# A minibinder on the helical surface of ScpB

The binder covers a largely hydrophobic patch of helices and loops, edged with charged side chains, on the bacterial SMC-Scp complex subunit ScpB. The starting design has 64 residues and lays its first helix across this patch, flanked by its second and third helices. All structures and binding effects here are predictions from a model, not experimental results.

Target sequence: MSKTIKTLTALLMISDGPESKKSLCEKFEIDNEELESLISEINNSFQENNYGFYIKTTSNNIDLCIVDDVNKELSDKLPESVLKGLSTPALETLAIIAYEQPVTKLKISEIRGVDSDSSIKTLESRGLIEKGGELEIPGGPILYKTTELFLQKMGIGNLEDLPRIGSLFEIKEEE

Starting binder: MTEAQRYAVGILVLVYRQRGGRADPEVQAILQNRREDYGIDPDEVLRIIERYLARHERRYRRRR

Predicted structure:
Amino acid sequence: MSKTIKTLTALLMISDGPESKKSLCEKFEIDNEELESLISEINNSFQENNYGFYIKTTSNNIDLCIVDDVNKELSDKLPESVLKGLSTPALETLAIIAYEQPVTKLKISEIRGVDSDSSIKTLESRGLIEKGGELEIPGGPILYKTTELFLQKMGIGNLEDLPRIGSLFEIKEEE
Amino acid sequence: MTEAQRYAVGILVLVYRQRGGRADPEVQAILQNRREDYGIDPDEVLRIIERYLARHERRYRRRR
């Protein structure tokens, strides 16, 4: 009983999402009633000891979750991710600027295949990009670059610390 | 995957590393949005990210 609880809670801690009740029953060689009993015992212990997490169950799955009031408190206290609320177009635009800077809006749009005005505006308002100079001619296109805030939020000391795209998508036979 | 998407995965590597991996709710939300927006398989993106980190970060080298 307690040994099974140790293994179950550890498994849920390292899981990448909800676990199937059926799969857990198979792994631990127990039936559904026994699984439900273990979950109830674990949750009672979490609650009695004032822990900030619990096991959430649905008809088919279980998952380790943060208690709602703690989740709200953490949302208020933890720094927001640089990407929170950022659309996929904005993420793509940010990434293009990070890797291609200094870069024009036209070039960004060419790489994306669609207009990028709204994404650039969002990224500027978030302080992640800035205008990085202009061509030497009047009316020349604006060049964009990432800011110091971008480096800070990404946890890198300089742009050379960005993952190299070739290394990221290198294909190995044994992978 | 397009050039723009490949660049985005490069940025996601940094976010993933910063947020403590695939179990982080924000990492999960970001990956789910990609599936809905592009039809990209989040599991494929995670494998790419984790393979890269395993090659370049001591923490992930121990995972195979």

Each candidate makes one or two replacements in the running best, initially the starting design, and is compared with it.

## The polar rim and the first helix

What follows from p.Tyr38Lys, in the binder's second helix? Tyr38 rests against target Thr88 and Glu92 and hydrogen-bonds to the latter. Predicted binding is essentially unchanged, and the running best stays. Lysine finds no lasting partner despite the nearby glutamate, which suggests that the tyrosine's contacts contribute little.

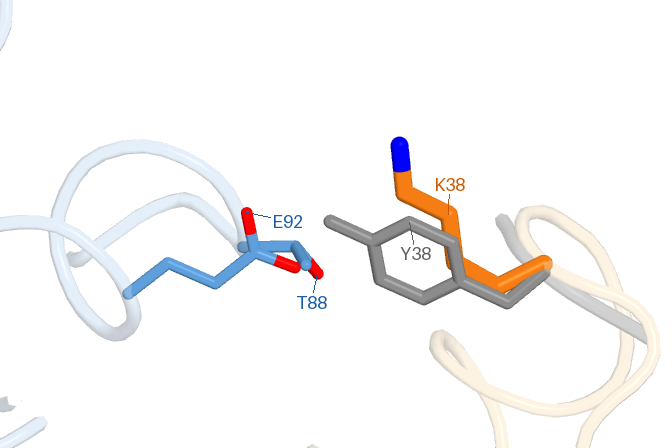
The p.Tyr38Lys replacement beside target Thr88 and Glu92, with the old side chain in gray, the new one in orange and target residues in blue. These views use one predicted model apiece and draw its polar contacts as dashes; only those that persist from model to model count as bonds in the text.

How does the binder fare with p.Tyr7Arg and p.Arg51Glu? In the first helix, Tyr7 lies against target Ala95, Ile96, Tyr99 and Ile165 and hydrogen-bonds to Glu100; in the third, Arg51 pairs with target Glu175. Predicted binding is reduced, so neither is kept. Arg7 makes a salt bridge to Glu100 but loses Ile165, while Glu51 has no steady partner. Either the missing ring or the broken charge pair could be responsible.

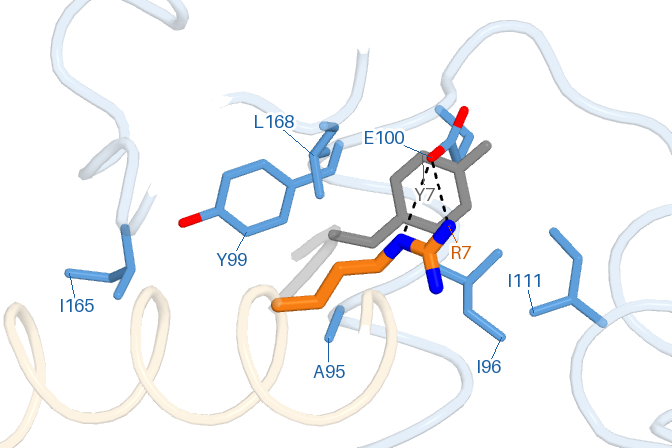
The p.Tyr7Arg replacement among target Ala95, Ile96, Tyr99, Glu100 and Ile165.

What does p.Asn33Asp do? Asn33, in the binder's second helix, only grazes target Thr88. The modelled interface improves, and this candidate becomes the running best. Aspartate adds a negative charge with little change of shape, but it too merely grazes Thr88, so the contacts do not explain the gain.

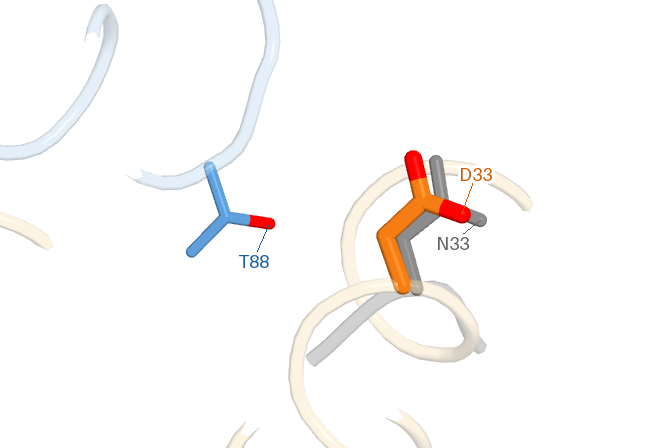
The p.Asn33Asp replacement near target Thr88.

What happens with p.Tyr7Asn alone? The binder's tyrosine spans the target surface from Ala95 and Ile96 to Tyr99, Glu100 and Ile165. This candidate is far less likely to bind, by the model, and is dropped. Asparagine retains only Tyr99, and the binder shifts. A short polar side chain probably cannot cover the hydrophobic surface that the ring occupies.

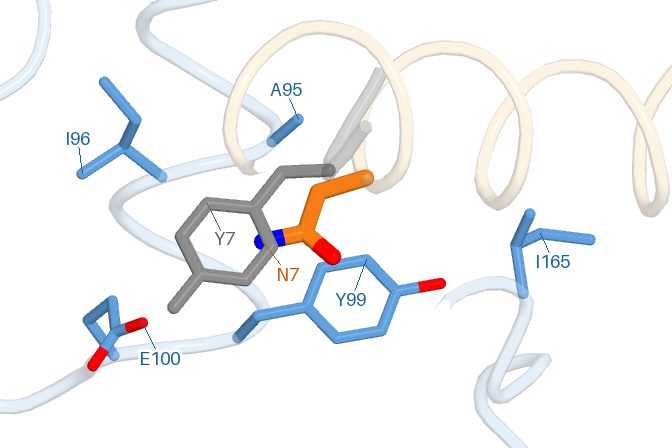
The p.Tyr7Asn replacement with target Ala95, Ile96, Tyr99, Glu100 and Ile165.

And with p.Tyr7Leu plus p.Tyr52Val? Tyr7 has the same partners as before, while Tyr52, in the third helix, sits on target Pro163, Ser167 and Leu168. The modelled interface deteriorates sharply, and both are discarded. Leu7 preserves the hydrophobic contacts but loses Glu100, Val52 loses Ser167, and the pose moves. Hydrophobicity without aromatic bulk may be insufficient, though the cost cannot be divided between the two positions.

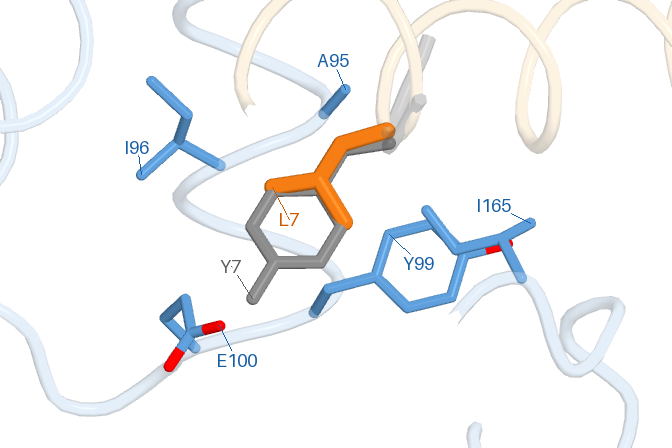
The p.Tyr7Leu replacement with target Ala95, Ile96, Tyr99, Glu100 and Ile165.

What comes of p.Ala23Asp with p.Arg34Trp? Ala23 is in a binder loop with no steady target contact, and Arg34, in the second helix, just brushes target Thr88 and Glu92. Predicted binding is improved, and both replacements join Asp33 in the running best.

Asp23 remains without a partner, but Trp34 lies against Thr88 and hydrogen-bonds to Glu92, taking over contacts that binder Tyr38 gives up. As the pose shifts, binder Ala8 reaches target Glu92, Leu12 reaches Leu91 and Arg19 reaches Ser81. Tryptophan's broad ring and hydrogen-bond donor plausibly suit this rim, although neither replacement is tested alone.

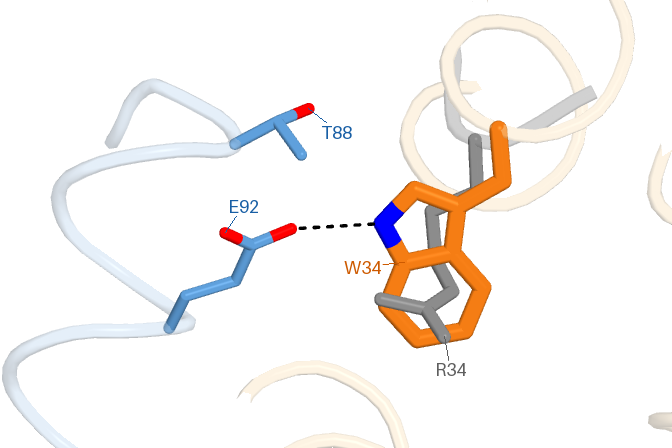
The p.Arg34Trp replacement beside target Thr88 and Glu92.

## The central patch and its margins

What is the effect of p.Gly10Phe and p.Gln18Phe, both in the first helix? Gly10 lightly touches target Tyr99, Pro163 and Leu168, and Gln18 hydrogen-bonds to the backbone of target Lys153. Predicted binding is greatly reduced, and the pair is rejected. The binder adopts a different pose, with Phe10 against Leu94, Ala95, Tyr99, Phe150 and Leu162, and Phe18 against Leu83 and Lys84. The original arrangement may have no room for one or both rings.

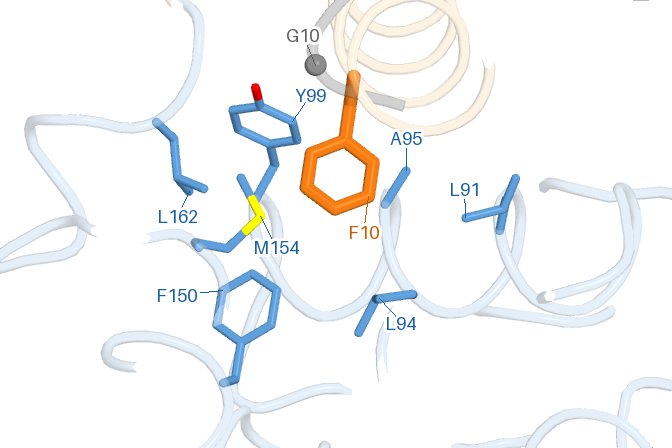
The p.Gly10Phe replacement with target Leu94, Ala95, Tyr99, Phe150 and Leu162.

How about p.Gly10Val by itself? The binder's glycine again starts in faint contact with target Tyr99, Pro163 and Leu168. By the model, the candidate is much less likely to bind, so glycine stays. Valine presses on those residues and Ile165, while binder Ala4 loses target Ile96 and Leu12 loses Leu91. Together with the phenylalanine result, this suggests that bulk here keeps the helix from seating closely, even when it adds contacts.

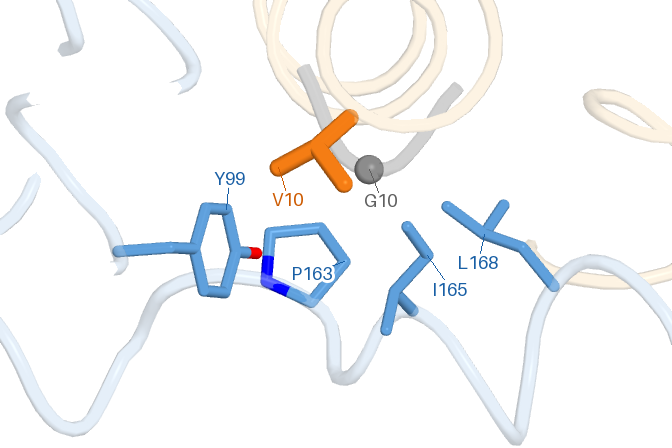
The p.Gly10Val replacement among target Tyr99, Pro163, Ile165 and Leu168.

What does the third helix make of p.Arg55Ile? In the running best, Arg55 hydrogen-bonds to the backbone of target Ser167. The modelled interface is about as good as before, and the replacement is not adopted. Isoleucine cannot make that bond and has no stable contact, so this peripheral interaction appears dispensable.

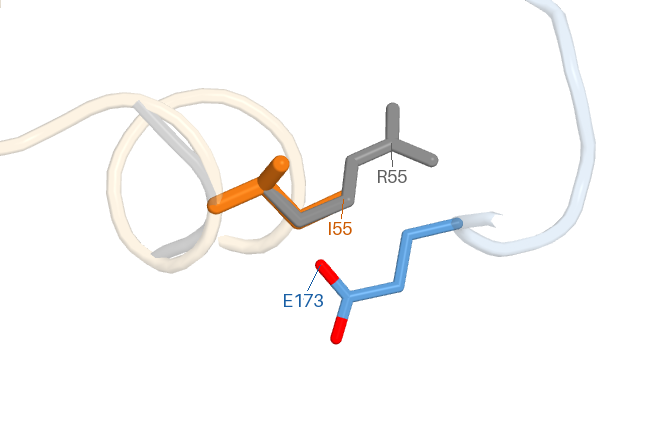
The p.Arg55Ile replacement shown with target Glu173.

Where does p.Val13His lead? Val13, in the binder's first helix, rests on target Pro163. The modelled interface deteriorates, and valine is retained. Histidine still meets Pro163, but the pose shifts and binder Ala8 and Leu12 both lose target Leu91. The larger, more polar ring probably fits less well against proline and unsettles the helix.

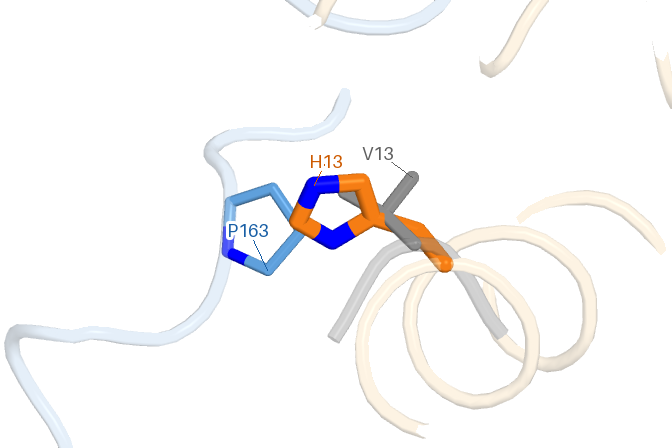
The p.Val13His replacement against target Pro163.

What results from p.Ile11Ala with p.Arg59Leu? Ile11 nestles among target Leu91, Ala95, Phe150 and Met154, whereas Arg59, in the binder's tail, has no steady partner. Predicted binding is reduced, and the running best stands. Ala11 only skims Ala95, Tyr99 and Met154, Leu59 makes no lasting contact, and the binder moves. An underfilled hydrophobic pocket is the likelier cause, though position 11 is not changed alone.

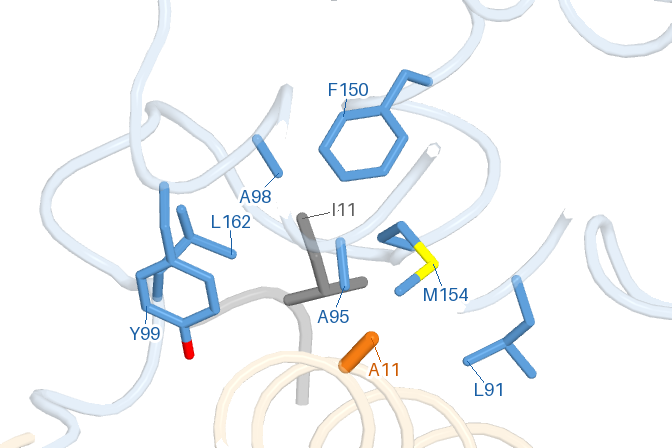
The p.Ile11Ala replacement facing target Leu91, Ala95, Phe150 and Met154.

## Around the perimeter

How do p.Glu3Arg and p.Glu26Ser play out? Glu3, early in the first helix, touches target Ile111 and sits near the like-charged Glu100; Glu26, in the second, leans on target Leu83 and Lys84. Predicted binding is more or less unchanged, and neither is carried forward. Arg3 keeps Ile111 and forms a salt bridge with Glu100, but also approaches the positive Lys107, while Ser26 makes only glancing contacts. The gains and losses may cancel.

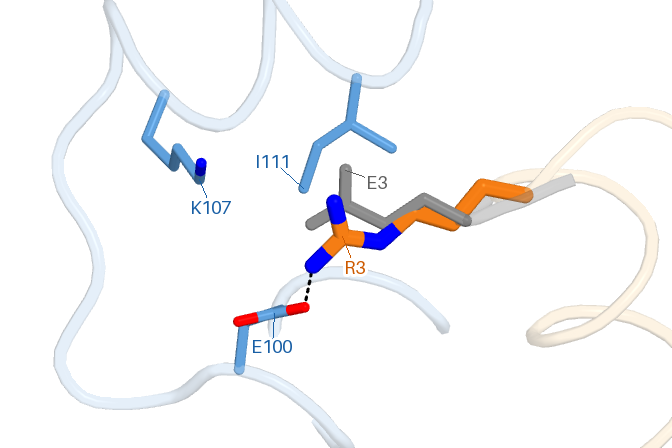
The p.Glu3Arg replacement near target Glu100, Lys107 and Ile111.

What about p.Arg19Tyr, at the other end of the first helix? Arg19 touches target Ser81 and hydrogen-bonds to the backbone of Pro79. The candidate is about as likely to bind, by the model, and arginine stays. Tyrosine keeps Ser81 and bonds to the backbone of target Lys153, which binder Gln18 releases. This looks like a rearrangement of polar contacts with no net benefit.

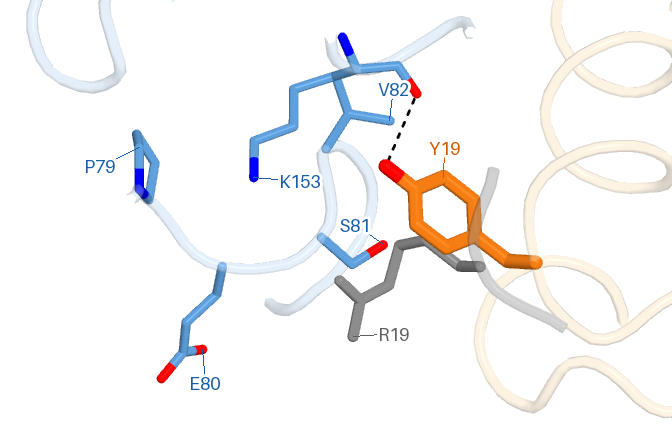
The p.Arg19Tyr replacement with target Pro79, Ser81 and Lys153.

What follows when p.Glu26Arg accompanies p.Tyr52Phe? Binder Glu26 contacts target Leu83 and Lys84, and Tyr52 covers target Pro163, Ser167 and Leu168. The modelled interface holds roughly steady, leaving the running best in place. Arg26 keeps only Lys84 and the first helix loses contact with target Leu91, but Phe52 retains all the tyrosine's partners. The hydroxyl at position 52 therefore seems unnecessary.

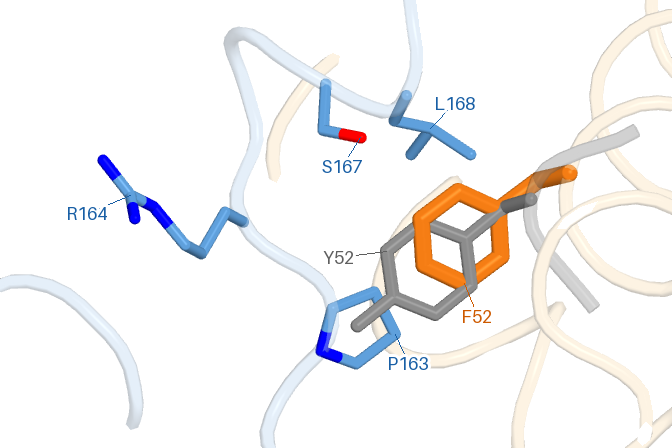
The p.Tyr52Phe replacement over target Pro163, Ser167 and Leu168.

What does the charge reversal p.Arg6Glu bring? Arg6, in the binder's first helix, lies against target Phe169. Predicted binding is practically unchanged, and the replacement is not kept. Glutamate touches the same ring, suggesting that the contact depends on the side chain's carbon stem more than its charge.

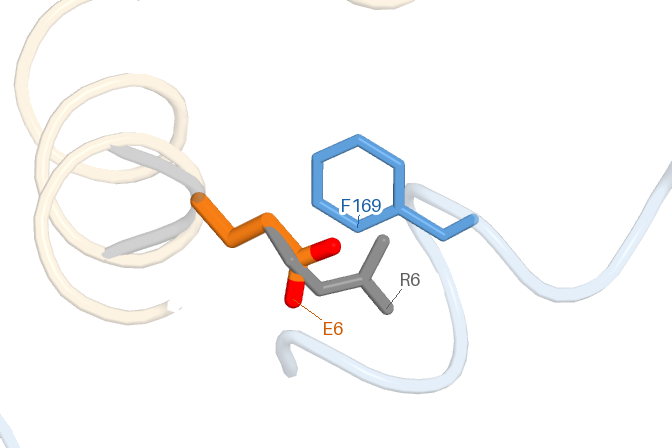
The p.Arg6Glu replacement beside target Phe169.

How does the second helix respond to p.Ile30Ala and p.Trp34Phe? Ile30 rests on target Thr88 and Leu91, while Trp34 touches Thr88 and hydrogen-bonds to Glu92. By the model, binding is about as likely as before, and the running best remains. Ala30 barely reaches Leu83, and Phe34 barely reaches Leu91. The binder shifts and gains contacts with target Leu78 and Ser81, which may compensate. Tryptophan's hydrogen bond thus does not appear essential.

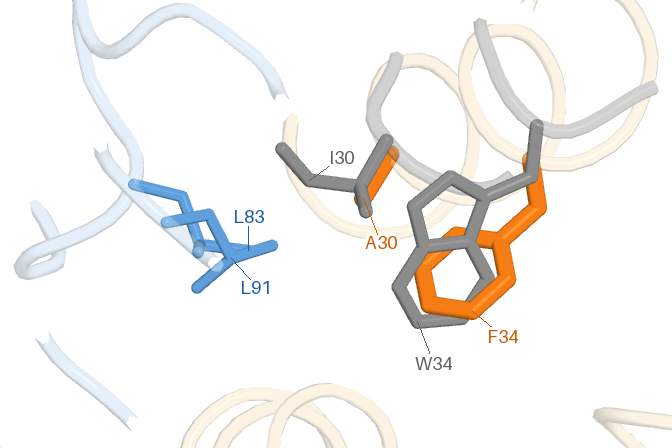
The p.Ile30Ala and p.Trp34Phe replacements with target Leu83 and Leu91.

## What this surface asks of a binder

The best design carries p.Ala23Asp, p.Asn33Asp and p.Arg34Trp. Its predicted binding is greatly improved over the start, and its interface is modelled with confidence. In this pose, binder Asp33 hydrogen-bonds to target Thr88.

Final binder: MTEAQRYAVGILVLVYRQRGGRDDPEVQAILQDWREDYGIDPDEVLRIIERYLARHERRYRRRR

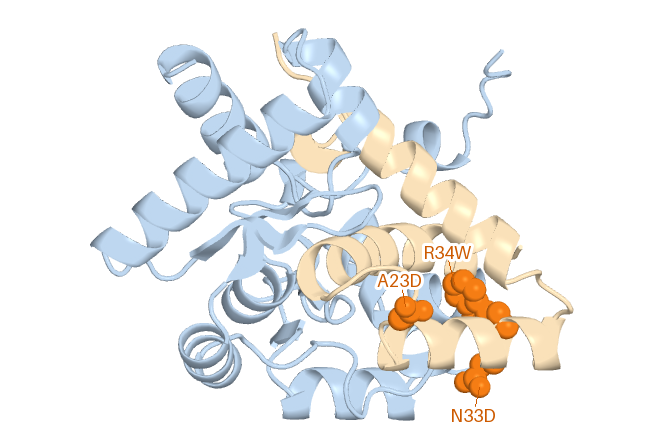
The whole final complex, with the target in pale blue, the binder in pale orange and side chains that differ from the start as orange spheres.

The predictions favor a closely seated first helix. Binder position 7 is best served by tyrosine, which covers hydrophobic surface while bonding to target Glu100. Position 10 favors glycine, and position 13 a compact hydrophobic residue such as valine against target Pro163. Position 11 probably needs isoleucine's bulk to fill the pocket by target Leu91, Ala95, Phe150 and Met154.

On the flanks, the predictions favor Asp33 near target Thr88 and the combination of Asp23 with Trp34, although that rim accepts other arrangements. Either tyrosine or phenylalanine appears to suit binder position 52, over target Pro163 and Leu168. Binder positions 3, 6, 19, 26, 38 and 55 tolerate the replacements tried, with no clear predicted gain.

The modelled results argue against shrinking Tyr7 or Ile11, adding bulk at Gly10, or putting a polar ring at Val13. Extra contacts and new salt bridges are not enough in themselves, and the fit of the first helix to the hydrophobic patch appears to matter most.